Substitutions in a minibinder against a nucleotide modification associated domain-containing protein

The target is a nucleotide modification associated domain-containing protein.

Target sequence: MKESIKVLQECAELQARKSEDYQNEGSNVLQAMHYRRGVDRLHDIIQGKCYRAQSLLESGSDPNHESLEDTYKDIINYCSFVVSYMRGKMEGQRPDRDMFNKPKVKVDAPTSSE

Starting binder sequence: SKEELYEAIIAFDKRDLRKVQKYLEEVKNDPEGFDSEEEWKLAIKALKDEIQYIKDSLEEYKRLLEEVRNQ

Predicted complex (target, then binder):
């Protein structure tokens, strides 16, 4: 198996551990509710981690690259959250609090199937 | 340069801190946006942890910027 695929599997395990740390299915609020601004907030997080990675690369002060590796794994996982949010399928995502996927001014006018 | 990079990171961290602090206040005032009080409290704790992380980052890059300017 390619090493890059092994890394993706490690990233998936990191997500599973964080979910357990916040108590089971009831803790999905931290993924979706943190990110009510959706992709904009997630992008800011990713950009901050890119700055950290660039600082580590330019400093040369991380001789075993553990901080750099952790930073890139975080970037991978936050990118997966961006795609999940764009699909409307991030766990705990609430349409009534989602400012990214459903602009308020575009209401399906009629309405009435229910 | 390292100086330009550290200045950019400090500027980014200051803006990020303001945004997350504002968002924390919005979350504190919207418990009804959560499925339970427990989930609301977990969100508040996580945002406080993010704020502390940004503060620590800001202190580190201010120190690194001083070092570069003094060399």
């Amino acid at each position: 198996m390619k090493e890059s695929i092994k890394v993706l599997q490690e990233c998936a395990e990191l997500q599973a551990r964080k979910s357990e740390d916040y108590q089971n299915e009831g803790s999905n609020v931290l993924q979706a509710m943190h990110y009510r601004r959706g992709v904009d907030r997630l992008h800011d997080i990713i950009q901050g981690k890119c700055y950290r990675a660039q600082s580590l690369l330019e400093s040369g002060s991380d001789p075993n690259h553990e901080s750099l590796e952790d930073t890139y794994k975080d970037i991978i996982n936050y990118c997966s959250f961006v795609v999940s949010y764009m699909r409307g399928k991030m766990e705990g995502q609430r349409p009534d609090r989602d400012m990214f996927n459903k602009p308020k001014v575009k209401v399906d006018a009629p309405t009435s199937s229910e | 340069s390292k100086e330009e990079l550290y200045e950019a990171i400090i500027a980014f961290d200051k803006r990020d801190l303001r945004k997350v602090q504002k968002y924390l206040e919005e979350v504190k005032n919207d418990p009804e946006g959560f499925d339970s009080e427990e989930e609301w409290k977990l969100a508040i704790k996580a945002l406080k942890d993010e704020i502390q992380y940004i503060k620590d980052s800001l202190e580190e890059y201010k120190r690194l910027l001083e070092e570069v300017r003094n060399q």

All structures and binding outcomes here are computed predictions, not measurements.

1. The starting binder, the first parent sequence, receives Ala8→Val and Phe12→Tyr in helix 1. Both original residues pack against target Tyr51, and Phe12 also meets Gln47 and Gly48. When introduced, the pair is predicted to impair binding severely. No reliable pose emerges, perhaps because this snug patch has little room for a branched side chain or an added hydroxyl.

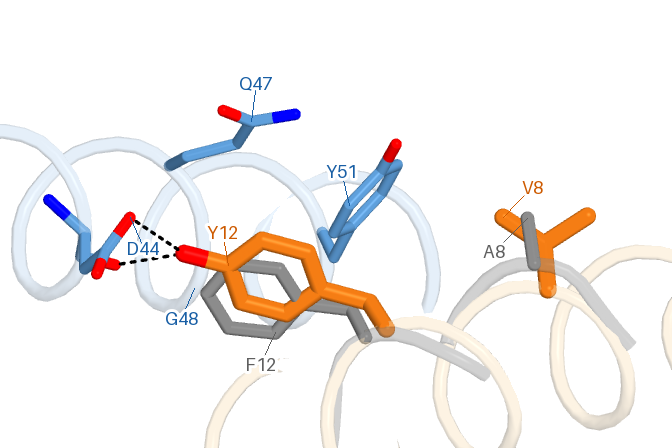
Phe12→Tyr and Ala8→Val beside target Asp44, Gln47, Gly48 and Tyr51, with old side chains gray, new ones orange and target residues blue. Only one of the repeated predictions is pictured each time, with dashes for its possible hydrogen bonds; the text follows the consensus of the predictions, so the two can differ.

2. Tyr6→Ser changes a helix 1 residue that grazes target Ser55, and Asp30→Val changes a loop residue salt-bridged to target Arg36 and Arg97. In the computational screen, this mutant is predicted to bind far more weakly than the parent. It cannot be placed with confidence. Valine's inability to pair with arginine is a plausible cause.

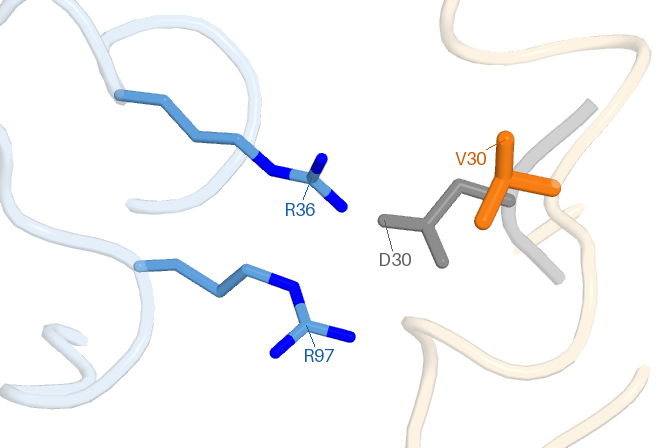
Asp30→Val, overlaid on the parent's pose, with target Arg36 and Arg97.

3. Asp35→Gly alters a loop residue that brushes target Arg94. Tyr61→Trp alters a helix 2 residue that packs against and hydrogen-bonds to target Ser55. The binder bearing both is expected to engage the target far less tightly than the parent. Its pose is unresolved; tryptophan lacks the hydroxyl, and glycine may loosen the loop.

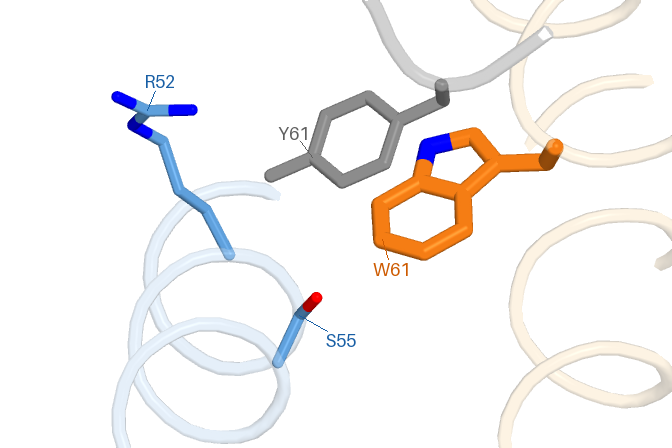
Tyr61→Trp with target Arg52 and Ser55.

4. Glu39→Gln and Ala46→His both lie in helix 2, where Glu39 rests on target Val29 and Ala46 just reaches target His34. With these substitutions, the modelled binder holds the target more firmly. Neither new residue makes a steady contact, so the contacts do not explain the gain. Both are carried forward in the parent sequence.

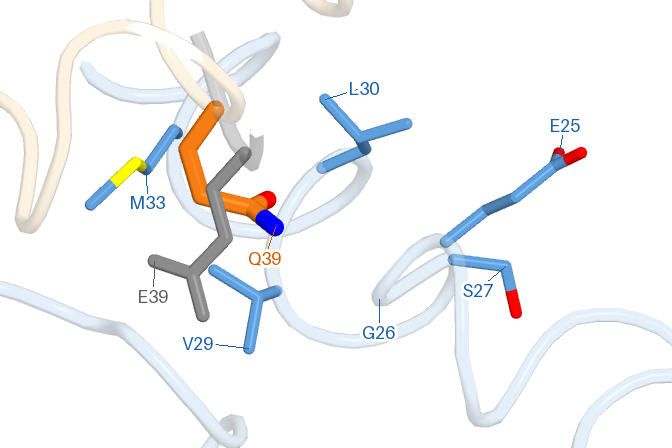
Glu39→Gln near target Glu25, Val29, Leu30 and Met33.

5. Gly33→Leu changes a loop residue whose backbone hydrogen-bonds to target Arg94, while Ala43→Ile changes a helix 2 residue with no steady partner. The prediction is impaired binding. The Leu33 backbone bonds to target Arg97 instead, and Ile43 packs on target Val29 and Met33. The pose shifts and binder Asp30 loses its bridge to Arg97, so the added bulk may displace more than it contributes.

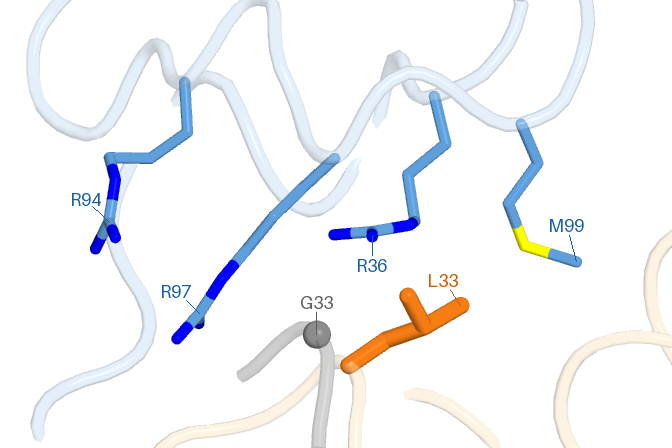
Gly33→Leu with target Arg36, Arg94 and Arg97.

6. Ile9→Met and Tyr23→Met are both in helix 1. Ile9 packs on target Tyr51; Tyr23 lies against target Arg37 and hydrogen-bonds to the backbone of target Met33. In short, predicted binding is much worse. No dependable pose is found. Flexible methionines may fit these sites less precisely, and neither supplies a hydroxyl.

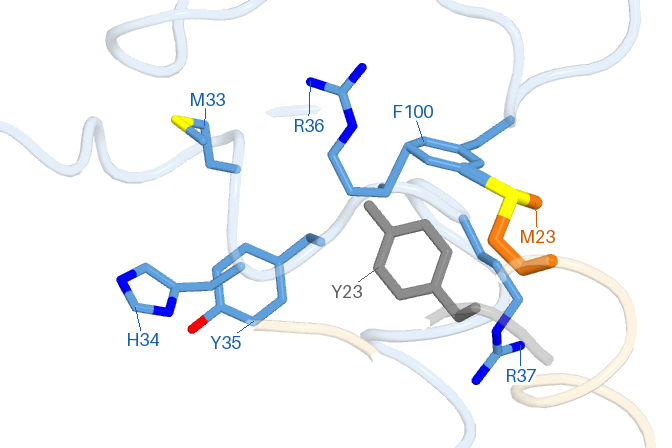
Tyr23→Met with target Met33, Arg36 and Arg37.

7. Phe12→Val is paired with Ala43→Gly. In the current parent, Phe12 covers target Asp44, Gln47, Gly48 and Tyr51, while Ala43 has no lasting contact. Together, the substitutions are predicted to impair binding greatly, leaving no trustworthy pose. Valine probably cannot cover the surface that the ring does, and glycine may weaken helix 2.

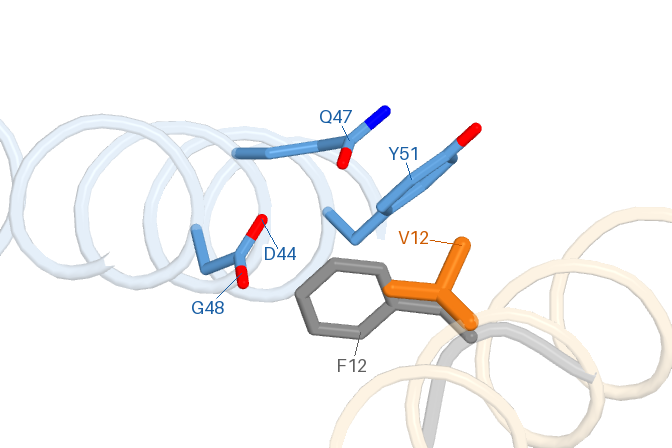
Phe12→Val with target Asp44, Gln47, Gly48 and Tyr51.

8. Leu5→Ile changes a helix 1 residue nestled among target Tyr51, Gln54, Ser55 and Glu58. Phe34→His changes a loop residue lightly touching target Met33 and Arg94. The screen predicts much weaker binding, and the complex is poorly defined. Position 5 may need leucine's particular shape, though the more polar histidine could also be responsible.

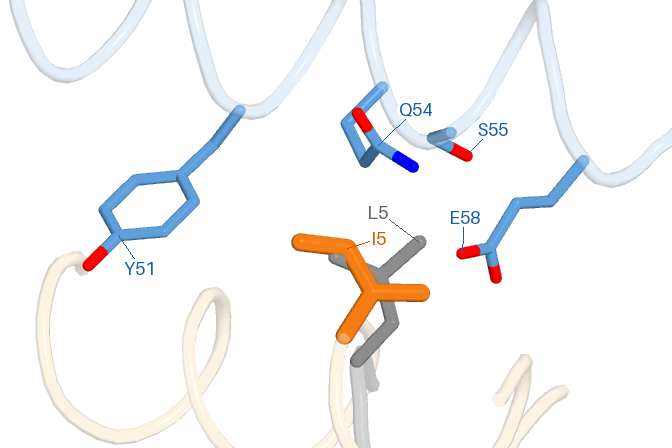
Leu5→Ile with target Tyr51, Gln54, Ser55 and Glu58.

9. Leu42→Phe and Glu50→Phe place two rings on helix 2. Leu42 skims target Glu25, and Glu50 forms a salt bridge with target Arg41. This mutant is expected to engage the target less tightly than the parent. Phe42 packs on target Tyr22, Gln23, Asn24, Val29 and His34, and Phe50 on target Arg41 and Ile45. However, the pose shifts and binder Leu5 and Ala8 leave target Tyr51. The new packing apparently fails to repay that loss and the missing bridge.

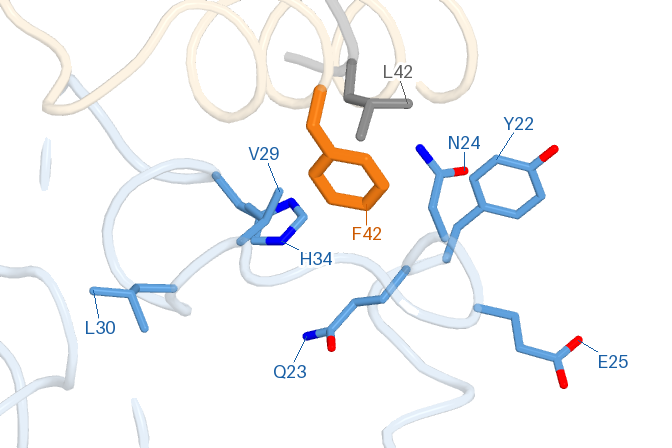
Leu42→Phe with target Tyr22, Gln23, Asn24, Val29 and His34.

10. Phe12→Leu replaces the ring lying over target Gly48 and its neighbours, and Leu42→Arg replaces the light contact with target Glu25. With both, the modelled binder holds the target far less firmly and has no convincing pose. Leucine keeps the hydrophobicity but not the flat face, which may be what this site needs.

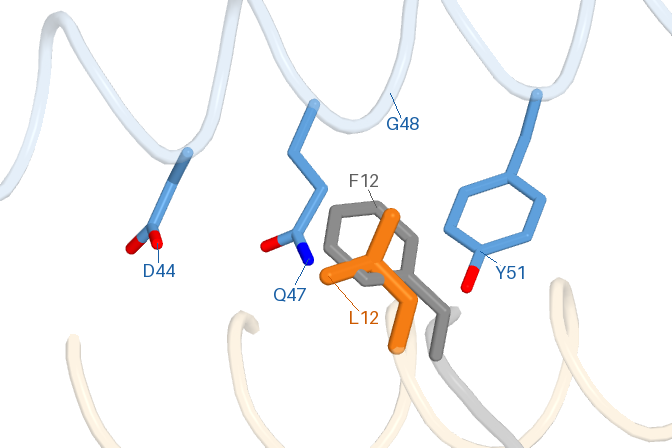
Phe12→Leu with target Asp44, Gln47, Gly48 and Tyr51.

11. Ala8→Asp and Glu26→Gln change two helix 1 residues, one packed on target Tyr51 and the other salt-bridged to target Arg37. The computed result is severely impaired binding. Asp8 still meets Tyr51, but Gln26 only grazes Arg37, and binder Gly33 loses its hydrogen bond to target Arg94. Putting a charge against the ring and removing a charge pair could both be costly.

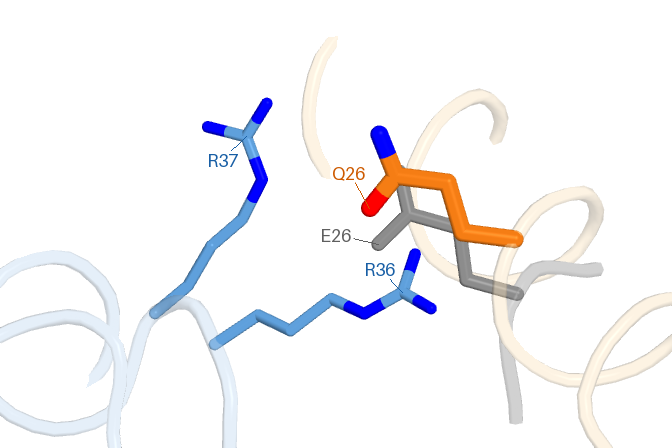
Glu26→Gln with target Arg36 and Arg37.

12. Lys19→Glu reverses a helix 1 charge that pairs with target Asp44, and Glu26→Gln again neutralizes the partner of target Arg37. In brief, the prediction is far worse. The pose shifts: Glu19 bridges to target Arg36 and Arg37 but sits near the like-charged Asp44, Gln26 has no steady contact, and binder Asp30 loses target Arg97. New salt bridges seem a poor replacement for the original arrangement.

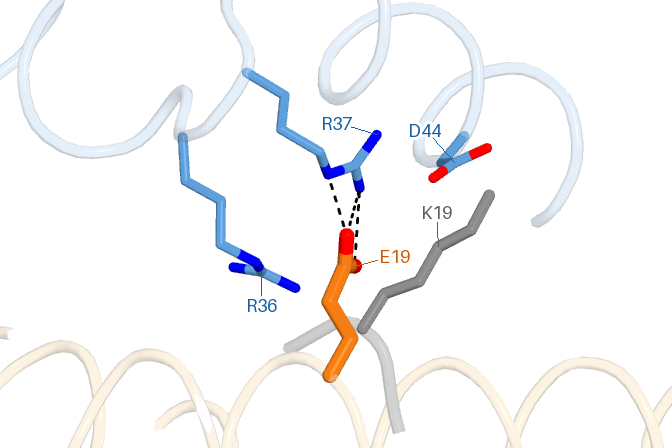
Lys19→Glu with target Arg36, Arg37 and Asp44.

13. Phe12→Val, at the patch around target Gly48 and Tyr51, now accompanies His46→Arg, at a helix 2 position without steady contacts. When introduced, they are predicted to impair binding sharply. No credible pose results. The same outcome with two different partners casts suspicion on Val12.

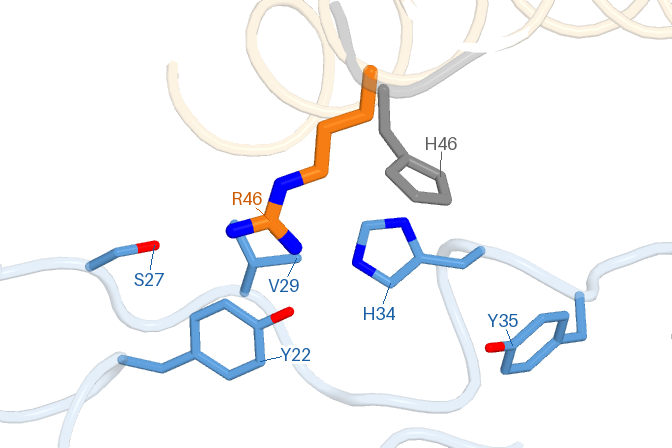
His46→Arg near target Tyr22, Val29, His34 and Tyr35.

14. Lys22→Pro removes a helix 1 charge close to the like-charged target Arg37, and Ala43→Ile enlarges a residue with no regular contact. The screen predicts weaker binding. Pro22 has no steady partner, Ile43 packs on target Val29, Met33 and His34, and the pose shifts. Proline may distort the helix, though both Ile43 mutants show a shifted pose and a predicted loss.

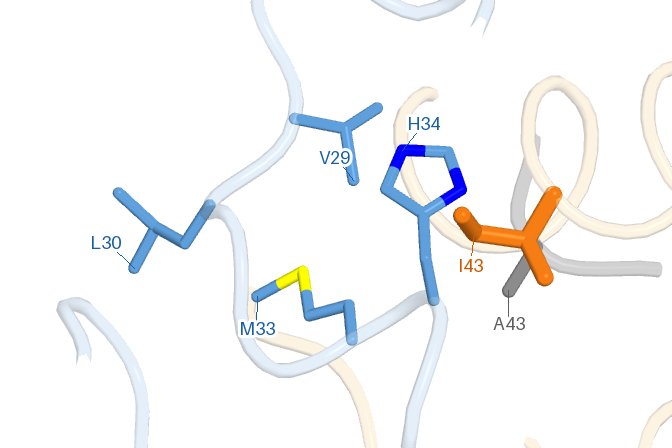
Ala43→Ile with target Val29, Leu30, Met33 and His34.

15. Phe12→Tyr adds a hydroxyl to the ring facing target Gly48, while Ala43→Leu enlarges the same free helix 2 position. The binder bearing them is expected to engage the target far less tightly, and its placement is uncertain. Every Phe12 replacement has this result, suggesting a close fit, although none is tested alone.

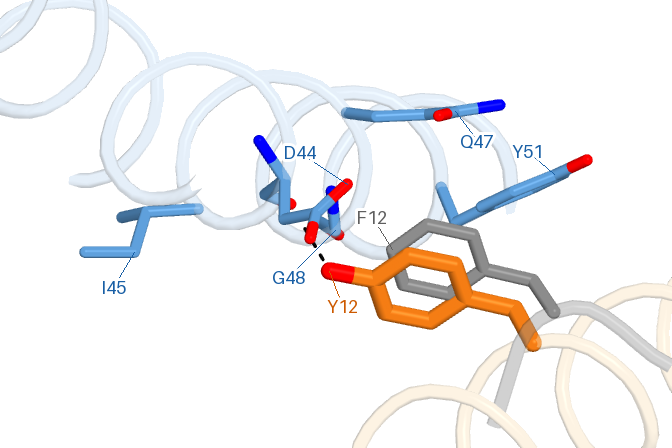
Phe12→Tyr with target Asp44, Gln47, Gly48 and Tyr51.

16. Leu5→Phe alters the contact with target Tyr51, Gln54, Ser55 and Glu58. Gln39→Lys adds charge at a helix 2 position lacking a steady partner. The modelled binder holds the target much less firmly, with no reliable pose. As with isoleucine, a shape mismatch at position 5 is plausible, but Lys39 may contribute.

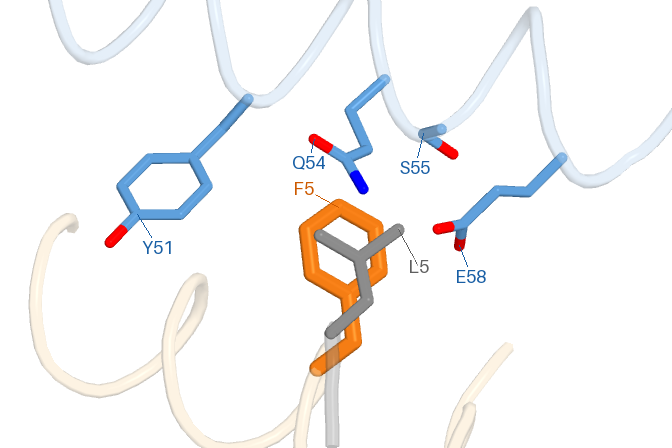
Leu5→Phe with target Tyr51, Gln54, Ser55 and Glu58.

17. Leu42→Gly and Leu47→Tyr change helix 2, where Leu42 brushes target Glu25 and Leu47 makes no steady contact. The prediction is greatly improved binding. The Gly42 backbone hydrogen-bonds to target Asn24. Tyr47 hydrogen-bonds to the backbone of target Met33, His34, Tyr35 and Arg36, and packs on His34 and Arg36. Binder Tyr23 and Val27 also gain packing on Arg36. Tyrosine probably anchors this stretch while glycine permits a closer approach, though their contributions cannot be separated. Both are kept.

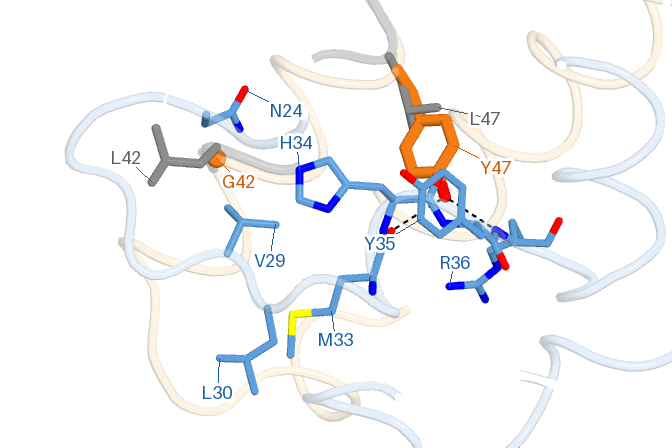
Leu47→Tyr and Leu42→Gly with target Asn24, Met33, His34, Tyr35 and Arg36.

The best design carries Glu39→Gln, Leu42→Gly, Ala46→His and Leu47→Tyr. It is predicted to bind far better than the starting binder, with a confidently modelled interface in which Gln39 now hydrogen-bonds to target Asn28, and His46 to the backbone of target His34.

Final sequence: SKEELYEAIIAFDKRDLRKVQKYLEEVKNDPEGFDSEEQWKGAIKHYKDEIQYIKDSLEEYKRLLEEVRNQ

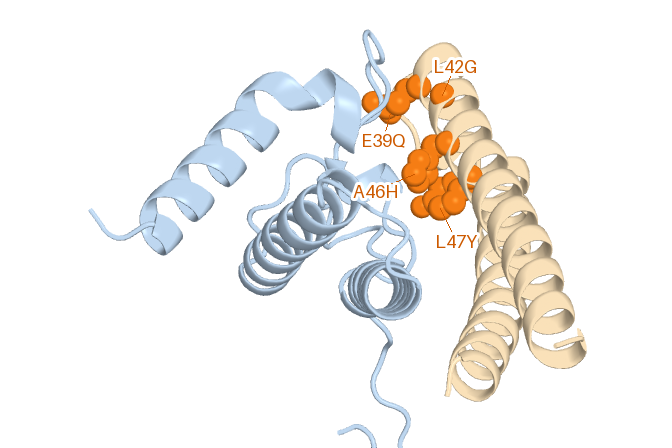
The final complex, with the target pale blue, the binder pale orange and the side chains that differ from the start as orange spheres.

Although every inference rests on paired substitutions, the predictions favor three features. The first is close nonpolar packing by binder Leu5, Ala8, Ile9 and Phe12 around target Tyr51, with the Phe12 ring over Gly48 and binder Tyr61 against target Ser55. The second is matched charge: acidic binder residues at 16 and 50 for target Arg41, at 26 for Arg36 and Arg37, and at 30 for Arg97, plus binder Lys19 for target Asp44. The third is hydrogen bonding from helix 2 to target Asn24, Asn28 and the Met33 to Arg36 backbone, using binder Gln39, Gly42, His46 and Tyr47, with binder Tyr23 packed against the nearby arginines.

The predictions disfavor reshaping binder positions 5 and 12, neutralizing or reversing the paired charges, and adding bulk at 42 or 43, where extra packing comes with a displaced pose.